# Nanobody variants against Immunity protein 50

The target was Immunity protein 50 from an unclassified Pseudomonas.

Target sequence: MNVVDMIDGNLFLKKLFPDGLAGPLYLGQFGLAGAGRFSMNIHTRQRPAIEVAKWGIYGKHYDVIVIELLGCGVRNVSIENWINADYAVFDFSKEGQDIRIAASGAEWAFEATVASFNFQRCSTYIDGEPEEH

Starting nanobody, numbered sequentially rather than by an antibody scheme: QVQLVESGGGLVQAGGSLRLSCAASESVSGIVVMGWFRQAPGPEREFVATIVWNNGKTYYRNSVKGRFTISRDNAKNTVYLQMNNMKPEDTAVYYCAAEIRSELRGKLPSIYWGQGTQVTVSS

Computed backbone of the complex, before any changes:
Amino acid sequence: MNVVDMIDGNLFLKKLFPDGLAGPLYLGQFGLAGAGRFSMNIHTRQRPAIEVAKWGIYGKHYDVIVIELLGCGVRNVSIENWINADYAVFDFSKEGQDIRIAASGAEWAFEATVASFNFQRCSTYIDGEPEEH
Amino acid sequence: QVQLVESGGGLVQAGGSLRLSCAASESVSGIVVMGWFRQAPGPEREFVATIVWNNGKTYYRNSVKGRFTISRDNAKNTVYLQMNNMKPEDTAVYYCAAEIRSELRGKLPSIYWGQGTQVTVSS
Repeated sequence: MNVVDMIDGNLFLKKLFPDGLAGPLYLGQFGLAGAGRFSMNIHTRQRPAIEVAKWGIYGKHYDVIVIELLGCGVRNVSIENWINADYAVFDFSKEGQDIRIAASGAEWAFEATVASFNFQRCSTYIDGEPEEH
Repeated sequence: QVQLVESGGGLVQAGGSLRLSCAASESVSGIVVMGWFRQAPGPEREFVATIVWNNGKTYYRNSVKGRFTISRDNAKNTVYLQMNNMKPEDTAVYYCAAEIRSELRGKLPSIYWGQGTQVTVSS
């Protein structure tokens, strides 16, 4: 099951990624709000299948798409050593009716269990490519 | 310096198999993801398969699922692509890619590319 299929309100995401999000997804940020709400941004370098005029040309004007999600029904959030946190590959999996979200590095970990995610919007930026020398 | 060295391309008959290899230089540490992209004449470079370095989770383009298998050897900093039941539409230059952790915290892992290896599938 692709992560796009787990996101509510995903029509635009399906236009961007008709074969789903096939590469790694990076955790950018998250936030907790009352009443079991949870927000998060995930970053992808995956080229979209369509052109979006306000974003310009992939590879020239942007090379990262940020997918902004609002989550509902947060049951648990576990965070270890957040001071060491950095961008990490997200892991999304179904656990019954819930969705487990996890990211970790050598000395830090993040995990949450939520009922659903809703797509809010995309934004874009250019991260650039490293010098080869 | 990061160097990615591809091998294993060539000519194959439809229905045949090829295995691609890509080794990152031994001095490279911090590999987060390695994988393969391809470019046929005309279209942009397209995703084929990737593998997450620390846990082995794999991702595939839908059109290659069941035919292609990506794998890794962490000790050799090497990723492999086993391509079975090849079709003429698989003809392309195949590029190895690696996403490697930046020295600067708070920045996405940087992406590095190999020089590409030609794969041609004759009908």

All structures and effects on binding described here were predicted by computer, not measured.

## 1. V32L and E99M

With V32L and E99M, the predicted interface was far worse than that of the template, the best design so far and here the starting nanobody. In CDR3, E99 had hydrogen-bonded to target Y26 and formed a salt bridge with target R45, while V32 in CDR1 only grazed target Y26 and V89. The variant could not be placed reliably. Methionine lacks the charge to pair with R45, a plausible cost, although V32L may also have contributed.

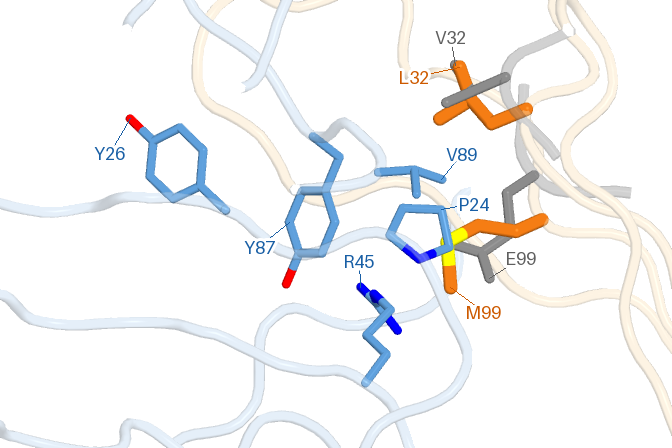
E99M and V32L near target P24, Y26, R45 and V89, with old side chains gray, new ones orange and target residues blue. In every panel, a dashed line is a polar contact in that particular model; the text goes by what most predictions agree on, which may be fewer bonds.

## 2. K57G and I111R

Much tighter binding was computed for K57G with I111R, and this variant became the template. Glycine in CDR2 gave up the salt bridge from K57 to target D91. In CDR3, I111 had only brushed target R45 and P130, whereas R111 lay against R45. Arginines can stack their flat guanidinium groups despite their like charges, which may have helped, but neither replacement was tested alone.

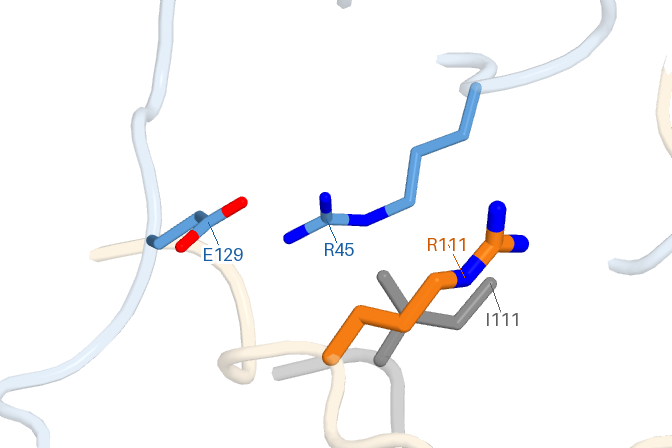
I111R with target R45 and E129.

## 3. G106E and Y112R

In the prediction, G106E with Y112R seemed to hurt binding. Both lay in CDR3. The backbone of G106 had hydrogen-bonded to target D86, but glutamate merely grazed target Y87. R112 lost the tyrosine's contact with target P130. A new hydrogen bond from binder K107 to the backbone of target D127 evidently did not compensate.

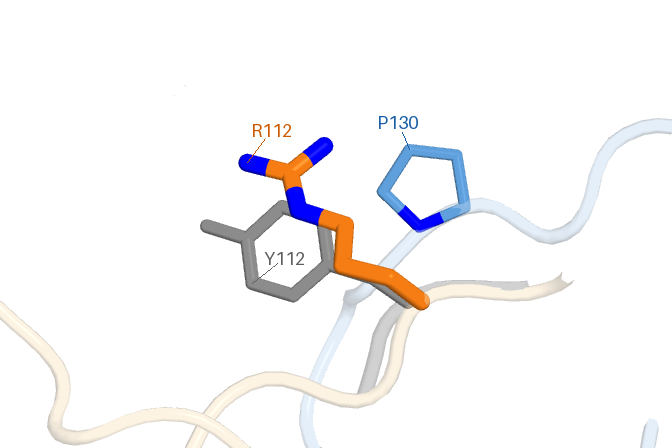
Y112R beside target P130.

## 4. V32G, L108A and Y112W

The interface modelled for V32G, L108A and Y112W fell far below the template's, and no dependable pose emerged. L108 in CDR3 had occupied a pocket formed by target Y26, H43, R45, V64 and Y87, which alanine was probably too small to fill. Glycine also removed the V32 side chain from target Y26, and tryptophan enlarged the ring beside target P130, so the blame could not be assigned.

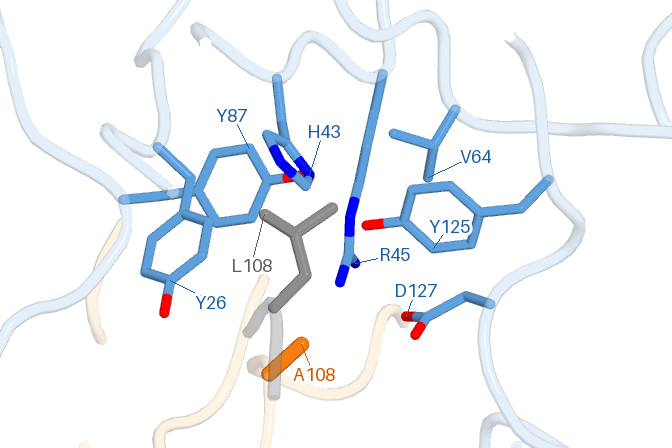
L108A among target Y26, H43, R45, V64 and Y87.

## 5. V52I and Y112L

Weaker binding was computed for V52I with Y112L. In CDR2, isoleucine kept the valine's hydrophobic contact with target V89. Leucine, however, did not hold target P130 as Y112 had, and binder S110 lost touch with that proline too. Aromatic rings stack well on proline, so the loss of the tyrosine was the likelier cause.

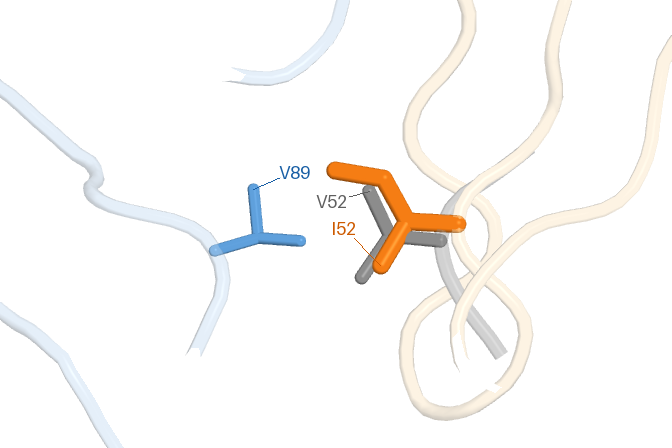
V52I beside target V89.

## 6. V32N, Y59F and G106D

V32N, Y59F and G106D together appeared to hurt predicted binding badly. N32 still met target Y26. In CDR2, F59 kept the tyrosine's contacts with target A22 and G23 but lost P24. D106 gave up the backbone hydrogen bond to target D86, and binder R101 lost its bond to the backbone of target Y87. The results at 106 suggested that this part of the loop accommodated a side chain poorly.

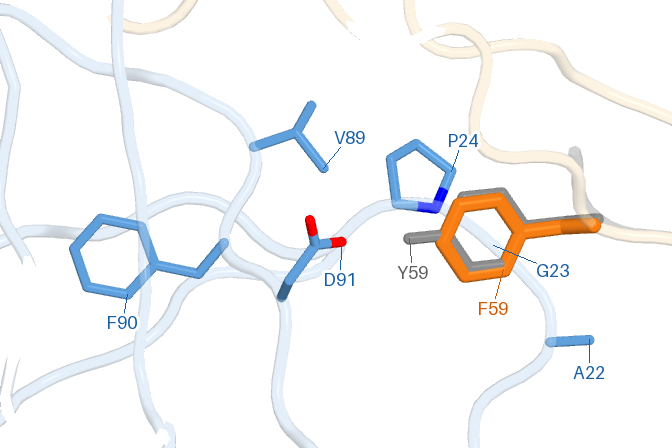
Y59F near target A22, G23 and P24.

## 7. P109G and S110P

For P109G with S110P, the predicted interface was far poorer than the template's, and the binding position became uncertain. In CDR3, P109 had rested against target Y26 while its backbone hydrogen-bonded to target R45, and S110 had touched target P130. Glycine removed a ring and freed the backbone, which could have loosened this segment, while proline restricted the next position.

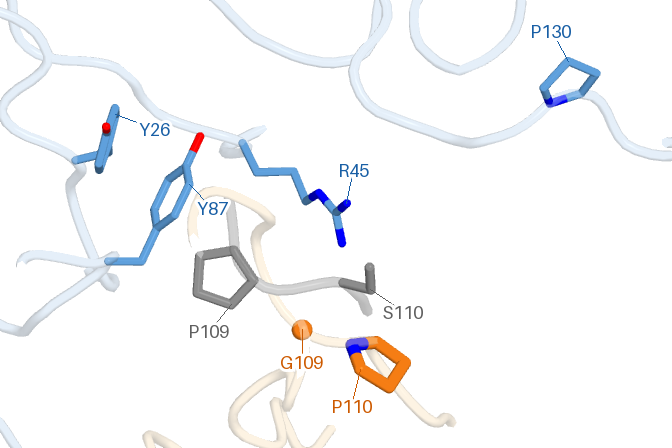
P109G and S110P near target Y26, R45, Y87 and P130.

## 8. Y59T, G106T and R111Y

Binding was computed to be much weaker with Y59T, G106T and R111Y, and the model found no convincing arrangement. The replacements removed the ring covering target A22, G23 and P24, added a branched side chain where G106 bonded to target D86, and exchanged the arginine lying against target R45. Any of them could have been responsible.

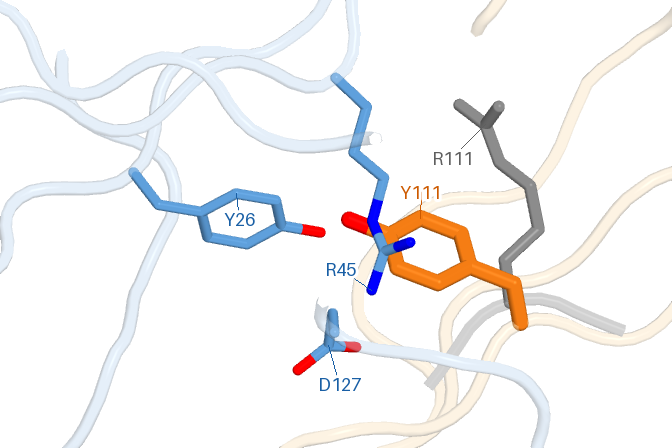
R111Y, laid onto the template's pose, near target Y26, R45 and D127.

## 9. L104I, L108I and S110P

L104I, L108I and S110P, all in CDR3, seemed to help predicted binding, and all were carried into the template. Position 104 made no lasting contact before or after. I108 met the same target pocket residues as leucine, and P110 retained the contact with target P130. The contacts therefore did not explain the gain, though a stiffer loop might have. Since S110P was tolerated here, P109G became the stronger suspect in variant 7.

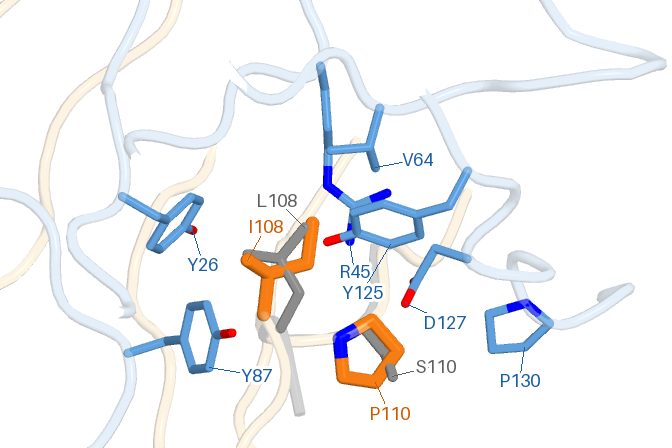
L108I and S110P near target Y26, R45, V64, Y87 and P130.

## 10. T50Y and R101S

The interface predicted for T50Y with R101S was far inferior to the template's, with no trustworthy pose. R101 in CDR3 had formed a salt bridge with target D86 and a hydrogen bond to the backbone of target Y87, and serine was probably too short for either. T50 in CDR2 had only skimmed target P24, but a bulky tyrosine there may have crowded the interface.

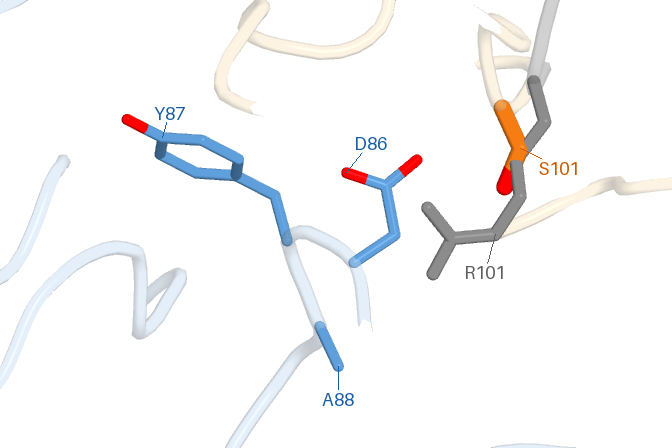
R101S, laid onto the template's pose, near target D86, Y87 and A88.

## 11. I108L, R111H and Y112R

Far weaker binding was computed for I108L, R111H and Y112R, and the complex could not be modelled reliably. Leucine had filled the target pocket in earlier templates, so its return was unlikely to be the whole explanation. More probably, the cost came from shortening R111 beside target R45, removing the Y112 ring from target P130 and E132, or both.

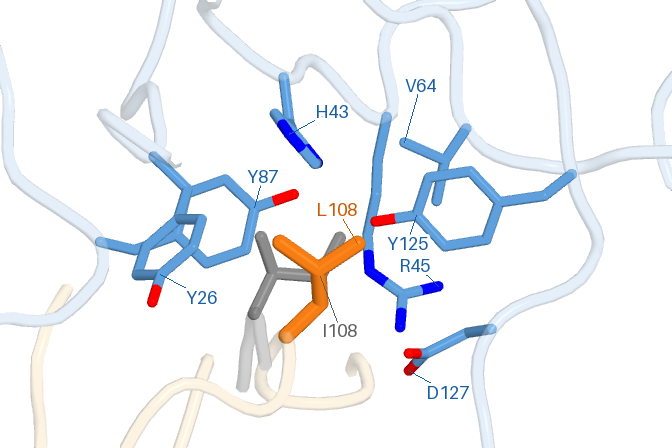
I108L among target Y26, H43, R45, V64 and Y87.

## 12. V32H, Y59E and I108P

In the model, V32H, Y59E and I108P seemed to damage binding severely, leaving the nanobody without a well-defined position. Histidine replaced a small nonpolar contact with target Y26, and glutamate put a charge where tyrosine had covered the uncharged target stretch from A22 to P24. Proline probably could not reach into the target pocket as I108 had. These effects could not be separated.

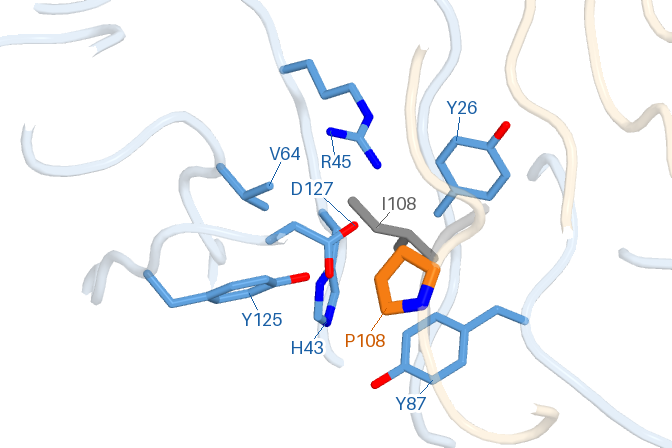
I108P among target Y26, H43, R45, V64 and Y87.

## 13. V33T and E103R

With V33T and E103R, the predicted interface surpassed the template's, and both replacements were kept. In CDR1, threonine, similar in shape to valine, preserved the contact with target P24. Binder F47 gained contact with target A22 and binder T50 with P24, while binder E99 lost some packing against target R45. Position 103 in CDR3 had no stable partner in either form. The benefit may have come from closer seating or from a charge reversal suited to an acidic target.

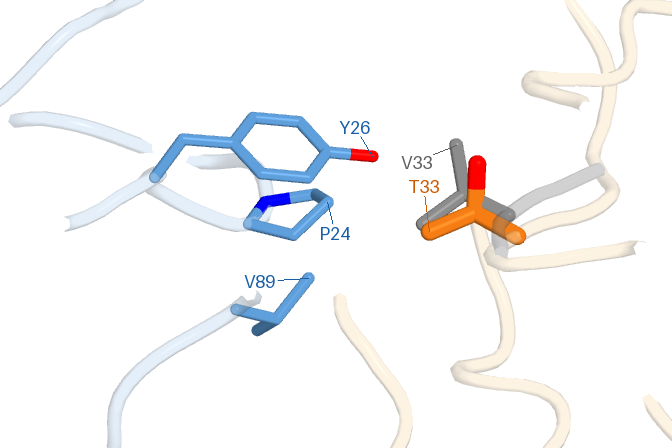
V33T near target P24, Y26 and V89.

## 14. V32L and Y59F

Much weaker binding was computed for V32L with Y59F. L32 touched target P24 instead of Y26, and F59 retained only target A22, losing G23 and P24. New contacts from binder R105 to target N84 and from binder P109 to target Y87 did not make up the difference. The larger leucine or the missing hydroxyl may have shifted the nanobody's seating.

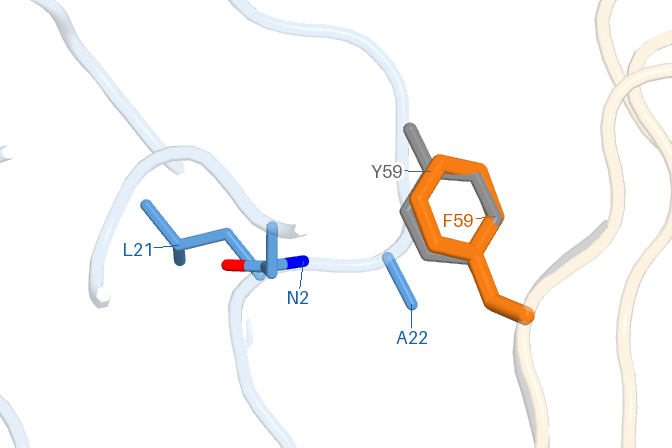
Y59F, with the old binder laid onto the new pose, near target N2, L21 and A22.

## 15. N55S, I108G and Y112F

N55S, I108G and Y112F appeared to hurt predicted binding greatly, and no credible pose remained. N55 in CDR2 had made only slight contact with target D91, and phenylalanine preserved a ring at the position facing target P130. Glycine, in contrast, removed the whole side chain from the target pocket, where I108 had also reached D127. This was the most probable cause, consistent with the alanine and proline variants.

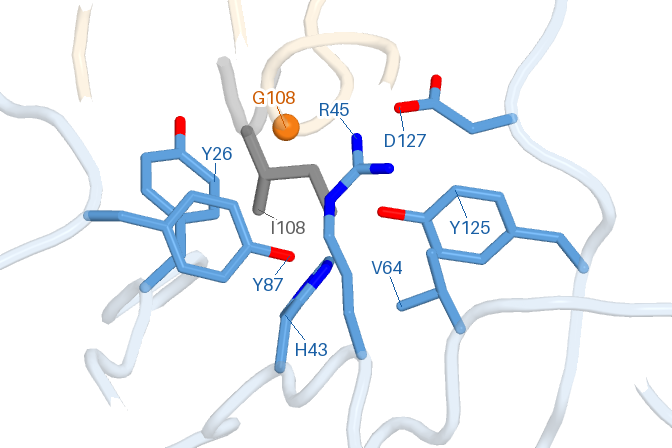
I108G among target Y26, H43, R45, V64, Y87 and D127.

## 16. R105Q, I108F and Y112R

The modelled interface with R105Q, I108F and Y112R was far worse than the template's. In CDR3, R105 had hydrogen-bonded to the backbones of target I83 and A85 and leaned on D86; the shorter glutamine kept only the I83 bond. R112 left target P130 and just grazed E131. F108 touched the same pocket residues as isoleucine, and binder P109 gained target Y87, so the visible losses lay at 105 and 112, although the larger ring may also have fitted less well.

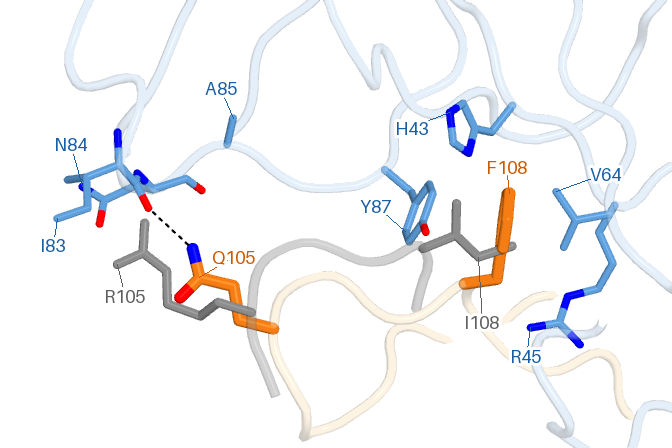
I108F and R105Q near target H43, R45, V64, I83, A85 and Y87.

## 17. P109K and Y112S

For P109K with Y112S, computed binding was far weaker and the pose was unresolved. Both replacements removed rings, one from against target Y26 and the other from target P130. As with glycine, lysine at 109 may have relaxed the backbone that hydrogen-bonded to target R45.

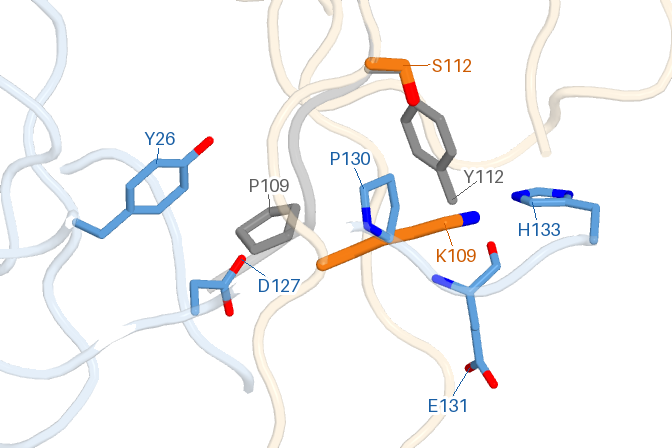
P109K and Y112S, laid onto the template's pose, near target Y26, P130 and E131.

## 18. G106A and Y112R

G106A with Y112R seemed to reduce predicted binding. R112 formed a salt bridge with target E131 but surrendered the contact with P130. Even with a side chain as small as alanine's, the bond from position 106 to target D86 disappeared, as did the bonds from binder R105 to the backbones of target I83 and A85. The new ion pair apparently did not repay these losses.

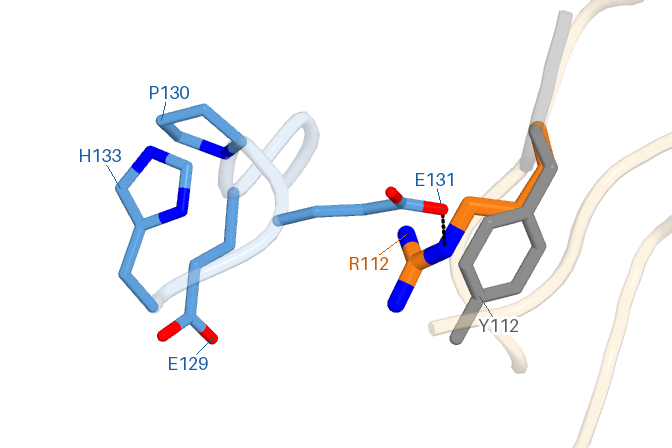
Y112R near target E129, P130, E131 and H133.

## The final design

Variant 13 was the best overall, with a confidently modelled interface and much better predicted binding than the starting nanobody. It carried V33T, K57G, E103R, L104I, L108I, S110P and I111R.

Final sequence: QVQLVESGGGLVQAGGSLRLSCAASESVSGIVTMGWFRQAPGPEREFVATIVWNNGGTYYRNSVKGRFTISRDNAKNTVYLQMNNMKPEDTAVYYCAAEIRSRIRGKIPPRYWGQGTQVTVSS

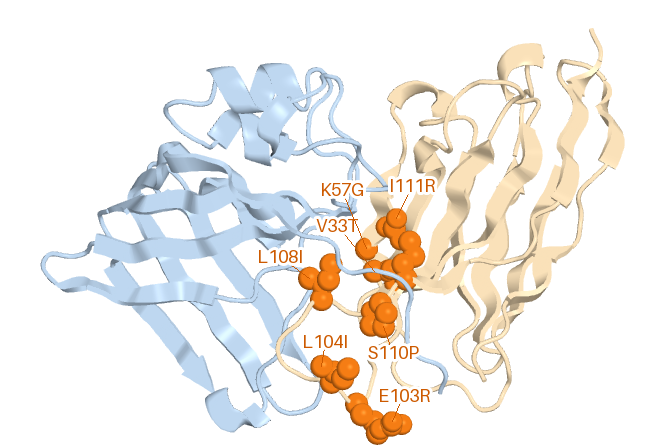
The final complex, with the target pale blue, the nanobody pale orange and side chains that differ from the start as orange spheres.

## What the predictions favored

CDR3 carried most of the interface. The predictions favored isoleucine or leucine at binder position 108, in the pocket of target Y26, H43, R45, V64 and Y87, followed by prolines at 109 and 110. Target R45 was best served by binder E99 and, despite the like charge, R111. Target residues 83 to 87 suited the long hydrogen-bond donors R101 and R105 and a glycine at 106. Binder K107 paired with target D127, and tyrosine was preferred at 112, against target P130.

Outside CDR3, the predictions favored Y59 and framework F47 over the target loop from A22 to P24, threonines at 33 and 50 beside P24, and valines at 32 and 52 against target Y26 and V89. Framework E44 paired with target R47, whereas the salt bridge to target D91 appeared dispensable.

The changes to avoid were shrinking residue 108, adding a side chain at 106, shortening the interface arginines, and replacing V32, Y59, E99, P109 or Y112. Because replacements were always tested in groups, these preferences remained inferences, firmest where the same loss of contact recurred.